Engineer: The surface in question is a stretch of helices and a connecting loop on an HPt domain-containing protein from Gammaproteobacteria. The binder is an antibody Fv, with its heavy chain (HC) and light chain (LC) each numbered sequentially.

Target: MLNLNNLKEITDGDPELLDQLIKTFIETTREDMQELKNAVKNRQSSLVAATAHRIKGGAAIVGATQLYSMAGDMERLGINELETNYDSLLLDMQNNFTAIENLYTGFWWCI

Starting design: VH: QVQLQQSGADLVRPGASVKLSCTASGFEDEYRAIHWVKQRPEQGLEWIGRIFPNDGKTKYAPKFQDKATLTADTSSNTAYLQLSSLTSEDTAVYYCGRFASRSSWGQGTTLTVSS VL: DIVMTQSQKLMSTSVGDRVSITCKASQIHGLLIAWYQQKPGQSPKPLIYLASLRNTGVPDRFTGSGSGTDFTLTINNVQSDDLADYFCLQRYGLQPTFGAGTKLELK

Predicted starting complex, target first:
């Protein structure tokens, strides 16, 4: 889901930076997922590609490998204007992101 | 809150080695990374490497792999940068720092390598 | 390696102005961007971390923004004390890398 070893490396072992990084990632990605949903609904392929590219970047930082791969696939679909595949991939991305949100919430409540 | 106190200016001969120190105030600092950075006059900042003092794990920029050695002594809250085979290119100000949520930089150590 | 490019090496301004200093990353990874201020003979002082969060004690007139590859440090109501060099830093890639810096000076 998330890569904890990578996160320790990029946060210098600072738990406050780790919390802020994950929080910022979740908040930013939630907004981008909503933009992506709207772009898919309106078949705005250039916006699909651009928004997926942003999601991919955030996922790379926190080591969300599955979301990173799906966002890369969505970016390619947007670039190539392959609109018939948007809806199924969007659903997969939404499910994966919801799992990440639940993991973060569960992690925080456990401590 | 966290202060990083660096060793004083040093003048050394080419070919020698030098060991620069960086002492942290505050007990919590041993598990956070300490970074080292080189700055030459009118040049930008170059990252040398970082060390986690509590387990001694290091990472170096490729340019400094054979030049720099980072160590730490948790009993004194001190990190060290050793530079070997000194040349005039090593003349610079060297900083230690923490770059995370609360960044702090040492005051810098001026190293002069002169014949 | 992620290269951080500060395209403007020198910017001239006046007290009271609004100034925007830019930093462009060679790859799309943006959350771990920091901004530093450095005056001659001094160590760098932290301004911004995580692209947009102010370090403790940094005045509100300093704001960080941007995402993806394009990042901006904005200084509103420039004061004479703000005349300094400004560097960005990325910490995401294999190693931290700094922008070359932007010098802010009076007209």
């Amino acid at each position: 889901m998330l890569n904890l070893n990578n996160l320790k490396e990029i946060t210098d072992g600072d738990p406050e930076l780790l919390d802020q990084l994950i929080k910022t990632f979740i908040e930013t990605t939630r907004e981008d997922m909503q933009e992506l949903k709207n772009a898919v609904k309106n078949r705005q392929s250039s916006l699909v590609a651009a928004t997926a590219h942003r999601i991919k970047g955030g996922a790379a930082i926190v080591g969300a490998t599955q979301l990173y791969s799906m966002a890369g696939d969505m970016e390619r679909l947007g670039i190539n204007e392959l609109e018939t595949n948007y809806d199924s991939l969007l659903l997969d991305m939404q499910n994966n992101f919801t799992a990440i949100e639940n993991l973060y919430t569960g992690f925080w409540w456990c401590i | 809150q966290v202060q990083l106190q660096q060793s004083g200016a040093d003048l050394v001969r080419p070919g020698a080695s030098v060991k620069l120190s960086c002492t942290a105030s505050g007990f919590e600092d041993e598990y956070r990374a300490i970074h080292w950075v080189k700055q030459r006059p009118e040049q930008g900042l170059e990252w040398i490497g970082r060390i986690f003092p509590n387990d001694g794990k290091t990472k170096y920029a490729p340019k400094f792999q054979d030049k720099a050695t980072l160590t730490a002594d948790t009993s004194s809250n001190t990190a060290y940068l050793q530079l070997s085979s000194l040349t005039s290119e090593d003349t610079a100000v060297y900083y230690c720092g923490r770059f995370a949520s609360r960044s702090s930089w040492g005051q810098g150590t001026t190293l002069t390598v002169s014949s | 390696d992620i290269v951080m490019t500060q395209s403007q090496k020198l910017m001239s301004t006046s007290v009271g102005d609004r100034v925007s200093i830019t930093c462009k990353a060679s790859q799309i990874h943006g959350l771990l961007i920091a901004w530093y201020q450095q005056k001659p003979g001094q160590s760098p002082k932290p301004l911004i971390y995580l692209a947009s969060l102010r370090n403790t004690g940094v005045p509100d007139r300093f704001t960080g923004s941007g995402s993806g590859t394009d990042f901006t440090l904005t200084i509103n109501n420039v004061q004479s004390d703000d005349l300094a060099d400004y560097f960005c830093l990325q910490r995401y890639g294999l190693q931290p890398t700094f922008g070359a810096g932007t010098k802010l000076e009076l007209k």

Analyst: Every structure and outcome here is computed, with no laboratory measurement behind it. The starting design has no reliably predicted placement on the target.

Engineer: Does LC L31Y/R91W leave predicted affinity intact?

Analyst: No, predicted affinity actually increases, making this the working design. A docked arrangement emerges, with LC Y31 in CDR-L1 against target L21, T24, F25, T28 and I61. LC W91 in CDR-L3 meets target I10 and D12, hydrogen bonding to the I10 backbone. Aromatic rings plausibly suit this largely hydrophobic surface, though neither replacement earns sole credit.

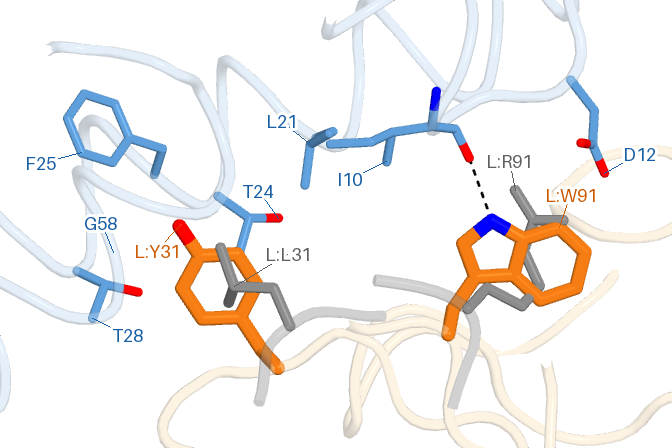
LC L31Y/R91W near target I10, D12, L21 and F25, with old side chains gray, new ones orange and target residues blue. The close-ups each come from a single predicted structure, whose polar contacts are dashed; the text follows the consensus of the predictions, so the two can differ.

Engineer: True or false: LC Y31W/Y49F/L94Q would boost affinity.

Analyst: False; predicted affinity stays level, so the working design stands. LC W31 keeps the tyrosine's partners except target T28. Framework LC F49 still meets target L17 and Q20, suggesting the hydroxyl is dispensable, while LC Q94 gives up the leucine's contact with target I10.

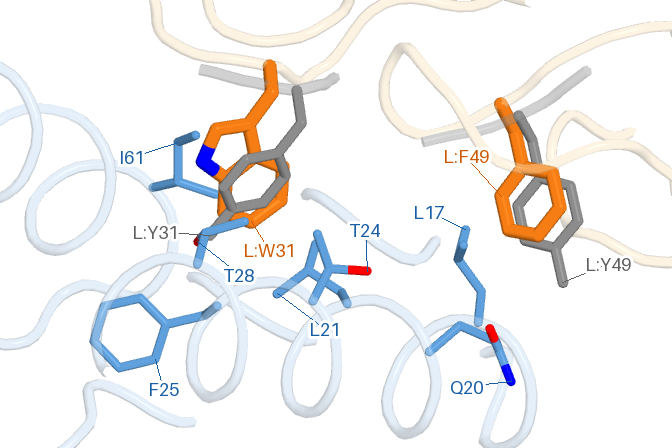
LC Y31W/Y49F near target L17, Q20, L21 and F25.

Engineer: Does LC L32F/W91T favour binding or disfavour it?

Analyst: Disfavours it in the prediction, and the pair is dropped. The placement becomes uncertain. Threonine cannot reproduce the broad contact of LC W91 with target I10 and D12, and phenylalanine may crowd the spot where LC L32 meets target I61.

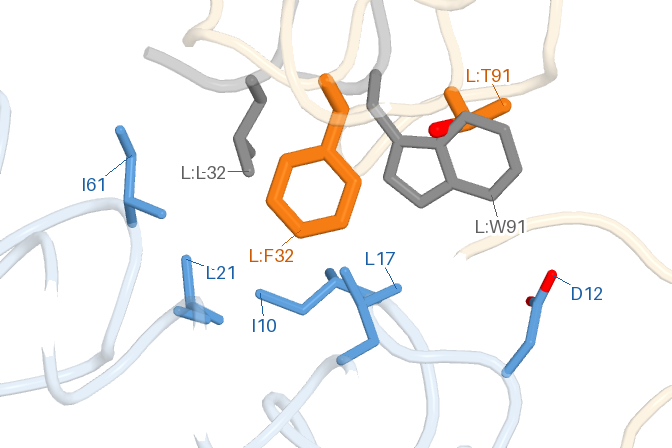
LC L32F/W91T near target I10, D12 and I61.

Engineer: Categorise HC R102Y/LC Y31L: affinity-enhancing, affinity-reducing or affinity-neutral.

Analyst: Strongly affinity-reducing, as modelled, so it is discarded. No dependable docking remains. The pair removes both the CDR-H3 salt bridge from HC R102 to target E16 and the LC ring lying against target L21 and F25; either loss could matter.

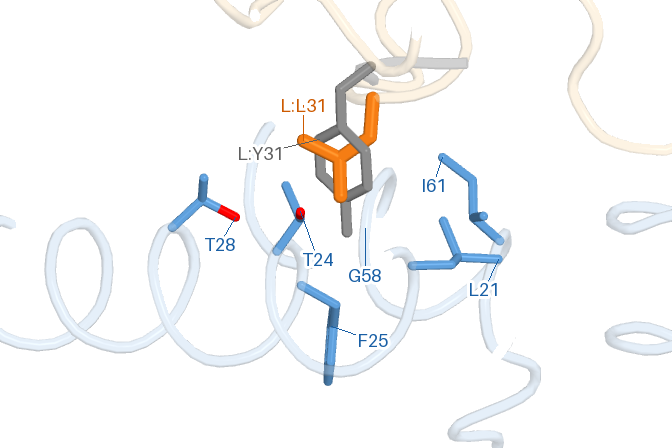
LC Y31L near target L21, T24, F25 and I61.

Engineer: Is HC Y31D/K57D something I'd regret ordering, binding-wise?

Analyst: No, predicted binding improves, and it becomes the working design. HC Y31 in CDR-H1 only grazes target D12 and G13; aspartate also brushes target K8, where opposite charges may help. HC position 57 makes no lasting contact either way, and HC S101 gains target L17. These small shifts leave the gain poorly explained.

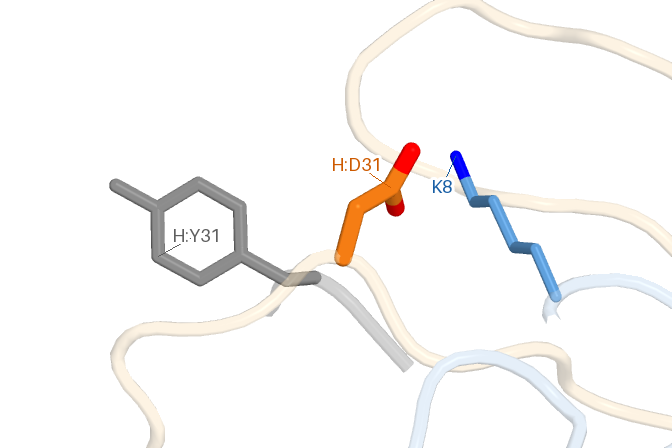
HC Y31D near target K8.

Engineer: Tell me plainly whether HC R32V/S101G helps or harms binding.

Analyst: Neither, really, in the prediction, so it is not kept. Valine trades the HC R32 salt bridge to target D14 for contact with target D12, and glycine nearly loses target L17. HC K59 also loses its bridge to target E9. HC A100 may compensate, gaining target T11 and a backbone hydrogen bond to D12.

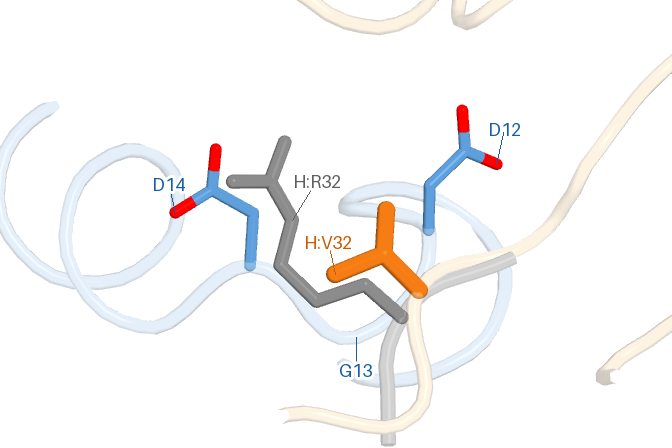
HC R32V near target D12, G13 and D14.

Engineer: Does HC D55Y/LC G30F/Y49V leave predicted affinity intact?

Analyst: No, predicted affinity drops sharply, and the working design stays. The binder has no settled placement. HC D55 and LC G30 only skim target K8 and I61 respectively, so rings there may not fit, while valine may fall short of target L17, which LC Y49 reaches.

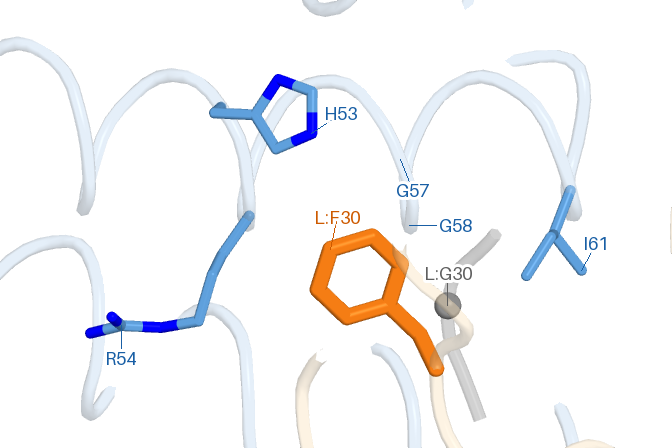
LC G30F near target H53, G57, G58 and I61.

Engineer: True or false: HC K59R/LC L50V would boost affinity.

Analyst: False; computed affinity goes down, and both are left behind. HC R59 preserves the salt bridge to target E9. In CDR-L2, LC V50 keeps target L21 and gains T24 but loses L17 and Q20. Although LC L32 picks up target L21, valine's shorter reach is a plausible cost.

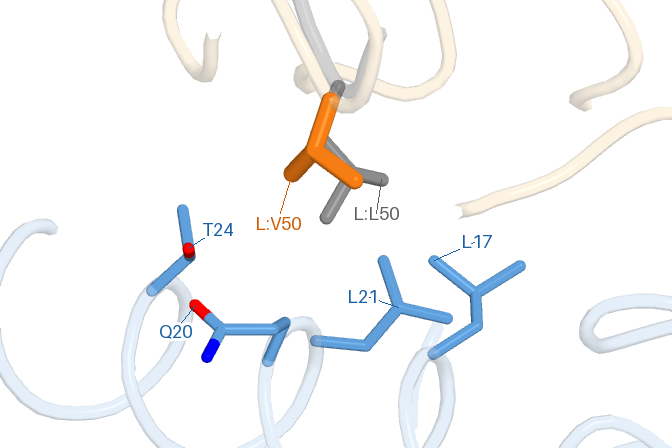
LC L50V near target L17, Q20, L21 and T24.

Engineer: Does HC R50Y/F52Y favour binding or disfavour it?

Analyst: Heavily disfavours predicted binding, so it is rejected. The docking becomes unreliable. In CDR-H2, tyrosine cannot replace the HC R50 salt bridge to target E9, and an added hydroxyl may disturb the fit of HC F52 against target K8 and D12.

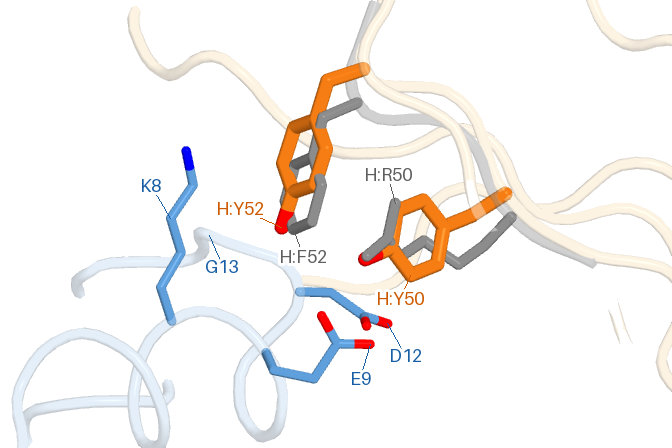
HC R50Y/F52Y laid onto the working design's pose, near target K8, E9 and D12.

Engineer: How would you categorise HC S101I/LC Y49Q/L53S?

Analyst: Affinity-reducing by prediction, and not carried forward. HC I101 extends beyond target L17 to E16 and Q20, with a backbone hydrogen bond to D14. But LC Q49 loses target L17, and LC S53 scarcely reaches target Q20, which leucine covers. Losing that nonpolar cover may outweigh the additions.

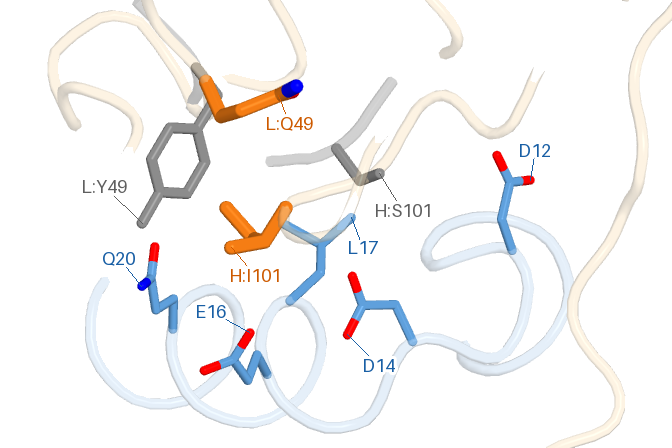
HC S101I/LC Y49Q near target D14, E16, L17 and Q20.

Engineer: Would I regret ordering HC E30T/R32L?

Analyst: Not really; expected binding is about unchanged, as the working design remains in place. HC T30 meets target P15, where glutamate has no lasting partner. HC L32 rests against target D14 without arginine's salt bridge. As with valine there, that bridge looks expendable, although a companion replacement could mask its loss.

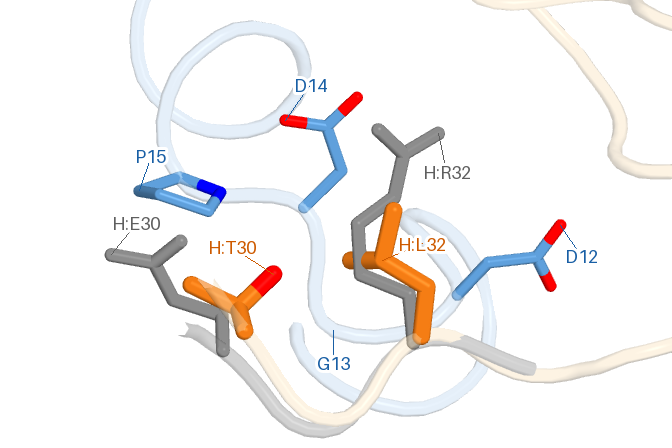
HC E30T/R32L near target D12, G13, D14 and P15.

Engineer: Plainly, does HC F99G/LC G30T/L53V help or harm binding?

Analyst: It helps predicted binding and becomes the working design. LC T30 settles against target G57 and I61, where glycine offers almost nothing. LC V53 keeps target Q20, and HC position 99 still only grazes target D12. HC D31 now bridges to target K8, HC A100's backbone bonds to D12, and HC R102 takes over L17 from HC S101. Glycine may let CDR-H3 resettle, but the credit cannot be divided.

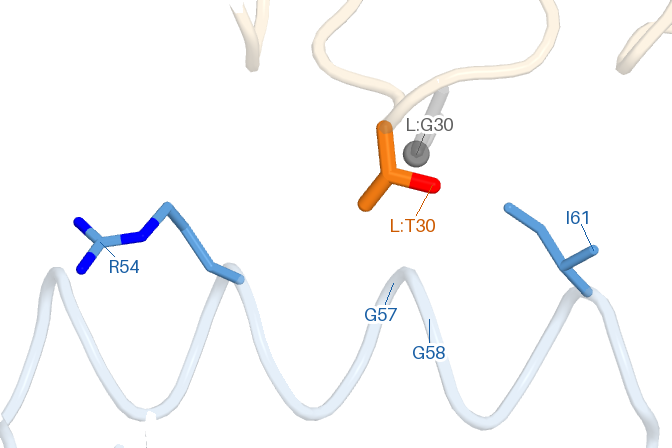
LC G30T near target G57, G58 and I61.

Engineer: Does HC R50Y/F52H leave predicted affinity intact?

Analyst: No, predicted affinity falls steeply, so it is set aside. Docking is again uncertain. Histidine puts a smaller, polar ring where HC F52 meets target K8 and D12. Both trials containing HC R50Y remove its bridge to target E9, which casts suspicion on that loss without isolating it.

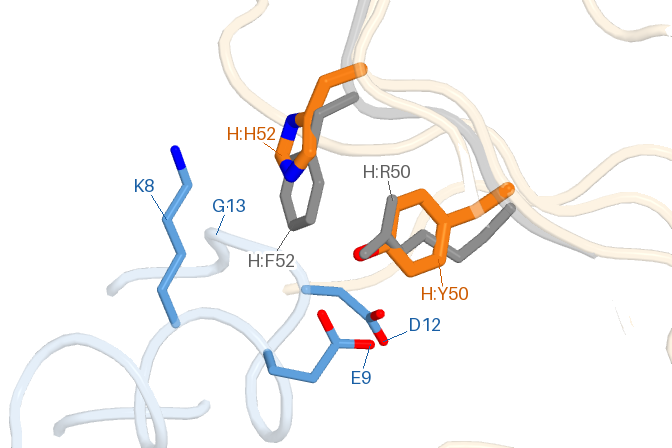
HC R50Y/F52H laid onto the working design's pose, near target K8, E9 and D12.

Engineer: True or false: HC R32K/LC L32I/L50Y would boost affinity.

Analyst: False; modelled affinity goes far down, and none is kept. No trustworthy placement survives. Lysine retains the charge facing target D14, so suspicion falls more on the light chain. Tyrosine may be too bulky where LC L50 meets target L17, Q20 and L21, and isoleucine reshapes the side chain touching target I10 and I61.

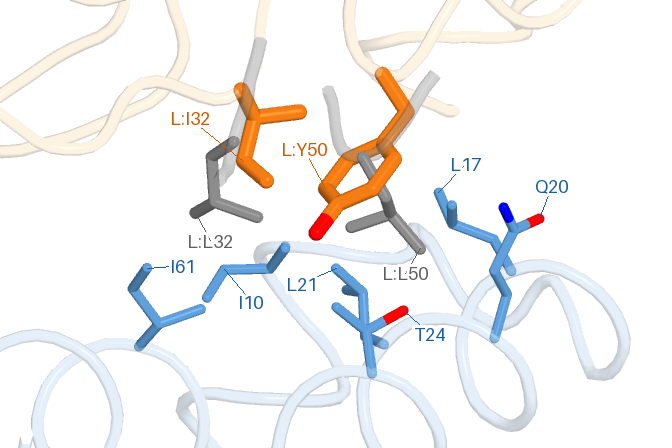
LC L32I/L50Y near target I10, L17, L21 and I61.

Engineer: Does LC L50M/V53H favour binding or disfavour it?

Analyst: Disfavours it, as computed, leaving the working design in place. LC M50 adds target T24 to leucine's partners, and LC H53 adds a hydrogen bond to target Q20. Yet LC T30, Y31 and L32 lose target G57, T28 and I10 respectively. The longer side chains may nudge CDR-L1 out of position.

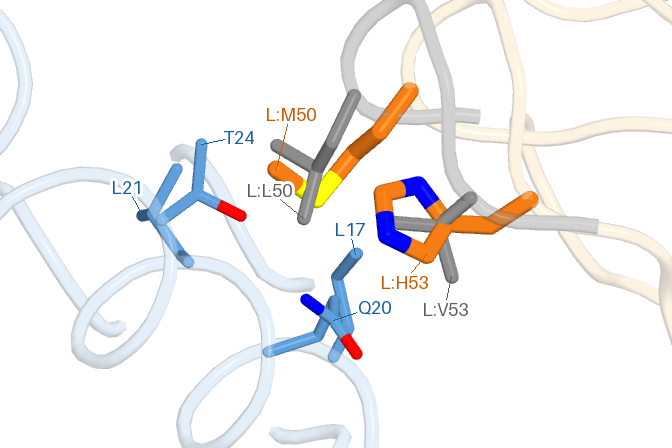
LC L50M/V53H near target L17, Q20, L21 and T24.

Engineer: Categorise HC A100L/LC Y92L for me.

Analyst: Affinity-enhancing in the prediction, so this is now the working design. HC L100 keeps alanine's backbone hydrogen bond to target D12, while LC L92 has less contact with target I61 than tyrosine does. The contacts do not explain the improvement.

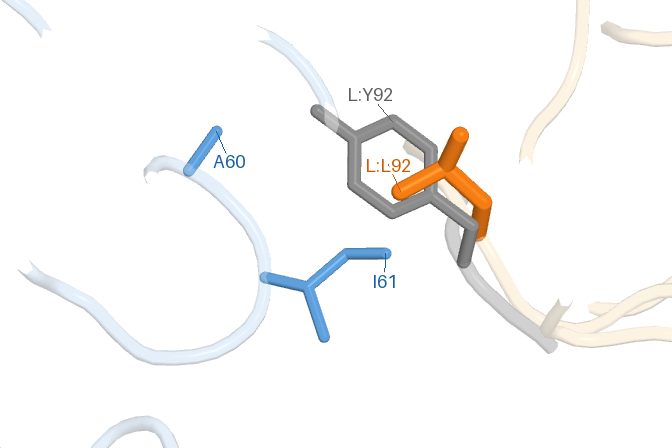
LC Y92L near target A60 and I61.

Engineer: Would I regret ordering HC S101R/R102A/LC Y31F?

Analyst: Probably; predicted binding gets worse, so it is not adopted. LC F31 keeps all the tyrosine's partners. HC R101, unlike the lightly touching serine, bridges to target D12, bonds to the I10 backbone and lies against L17. However, HC A102 gives up target L17 and the bridges to D14 and E16, and HC E30 loses target P15. The relocated arginine apparently fails to compensate.

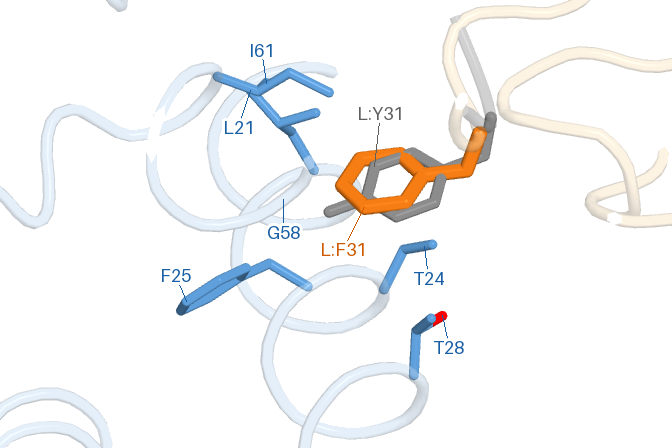
LC Y31F near target L21, T24, F25 and I61.

Engineer: Tell me plainly whether HC R102A/LC L32I helps or harms binding.

Analyst: Harms it, according to the prediction, and the working design stands. HC A102 again loses target D14, E16 and L17, while LC I32 keeps target I61 but loses I10. The recurring setback suggests HC R102 matters, though it is never replaced alone.

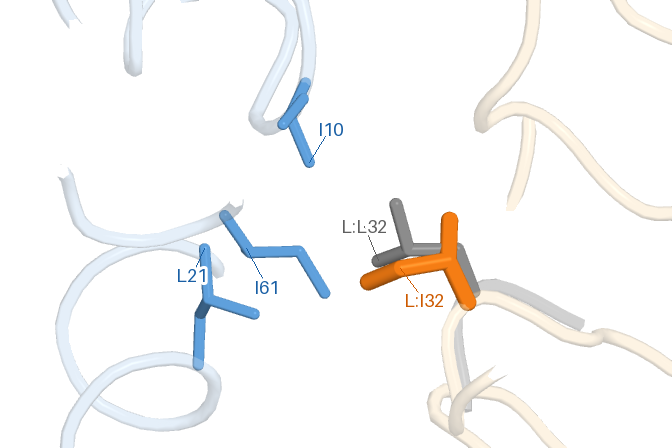
LC L32I near target I10, L21 and I61.

Engineer: Which design comes out best overall?

Analyst: The one carrying HC Y31D/K57D/F99G/A100L and LC G30T/L31Y/L53V/R91W/Y92L. Its predicted binding is far better than the starting design's, with moderate confidence in the modelled interface.

Final design: VH: QVQLQQSGADLVRPGASVKLSCTASGFEDEDRAIHWVKQRPEQGLEWIGRIFPNDGDTKYAPKFQDKATLTADTSSNTAYLQLSSLTSEDTAVYYCGRGLSRSSWGQGTTLTVSS VL: DIVMTQSQKLMSTSVGDRVSITCKASQIHTYLIAWYQQKPGQSPKPLIYLASVRNTGVPDRFTGSGSGTDFTLTINNVQSDDLADYFCLQWLGLQPTFGAGTKLELK

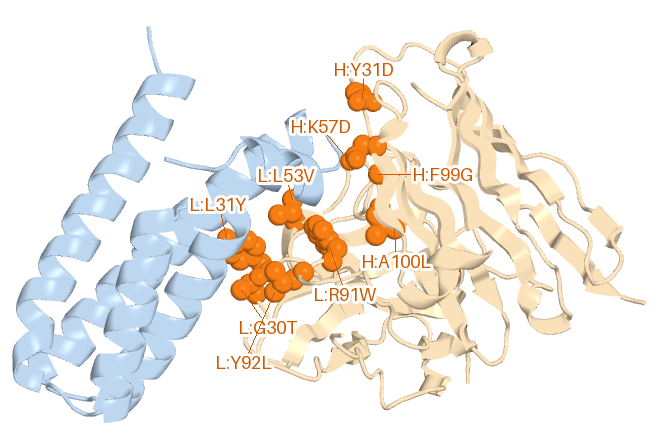
The whole final complex, with the target pale blue, the binder pale orange and side chains that differ from the start as orange spheres.

Engineer: What does this target want from a binder?

Analyst: The predictions favour complementary charges around its loop and well-fitted, largely nonpolar side chains along its helices. On the charged side, that means HC R50 and K59 facing target E9, HC R102 facing target D14 and E16, and HC D31 facing target K8. Target D12 is held by HC F52, H35 and the backbones of HC A33 and L100. HC position 32 appears more forgiving.

Along the helices, they favour an aromatic at LC 31 over target L21 and F25, tryptophan at LC 91 against target I10, and a ring at LC 49 beside target L17. Leucines suit LC 32 and 50, a small threonine suits LC 30, and valine or leucine at LC 53 covers target Q20.

They argue against removing the HC R50 or R102 charge, shrinking those LC rings, or putting rings at LC 30, 32 or 50, though each warning rests on combined replacements. Extra contacts in one place do not ensure better predicted binding when established ones are lost elsewhere.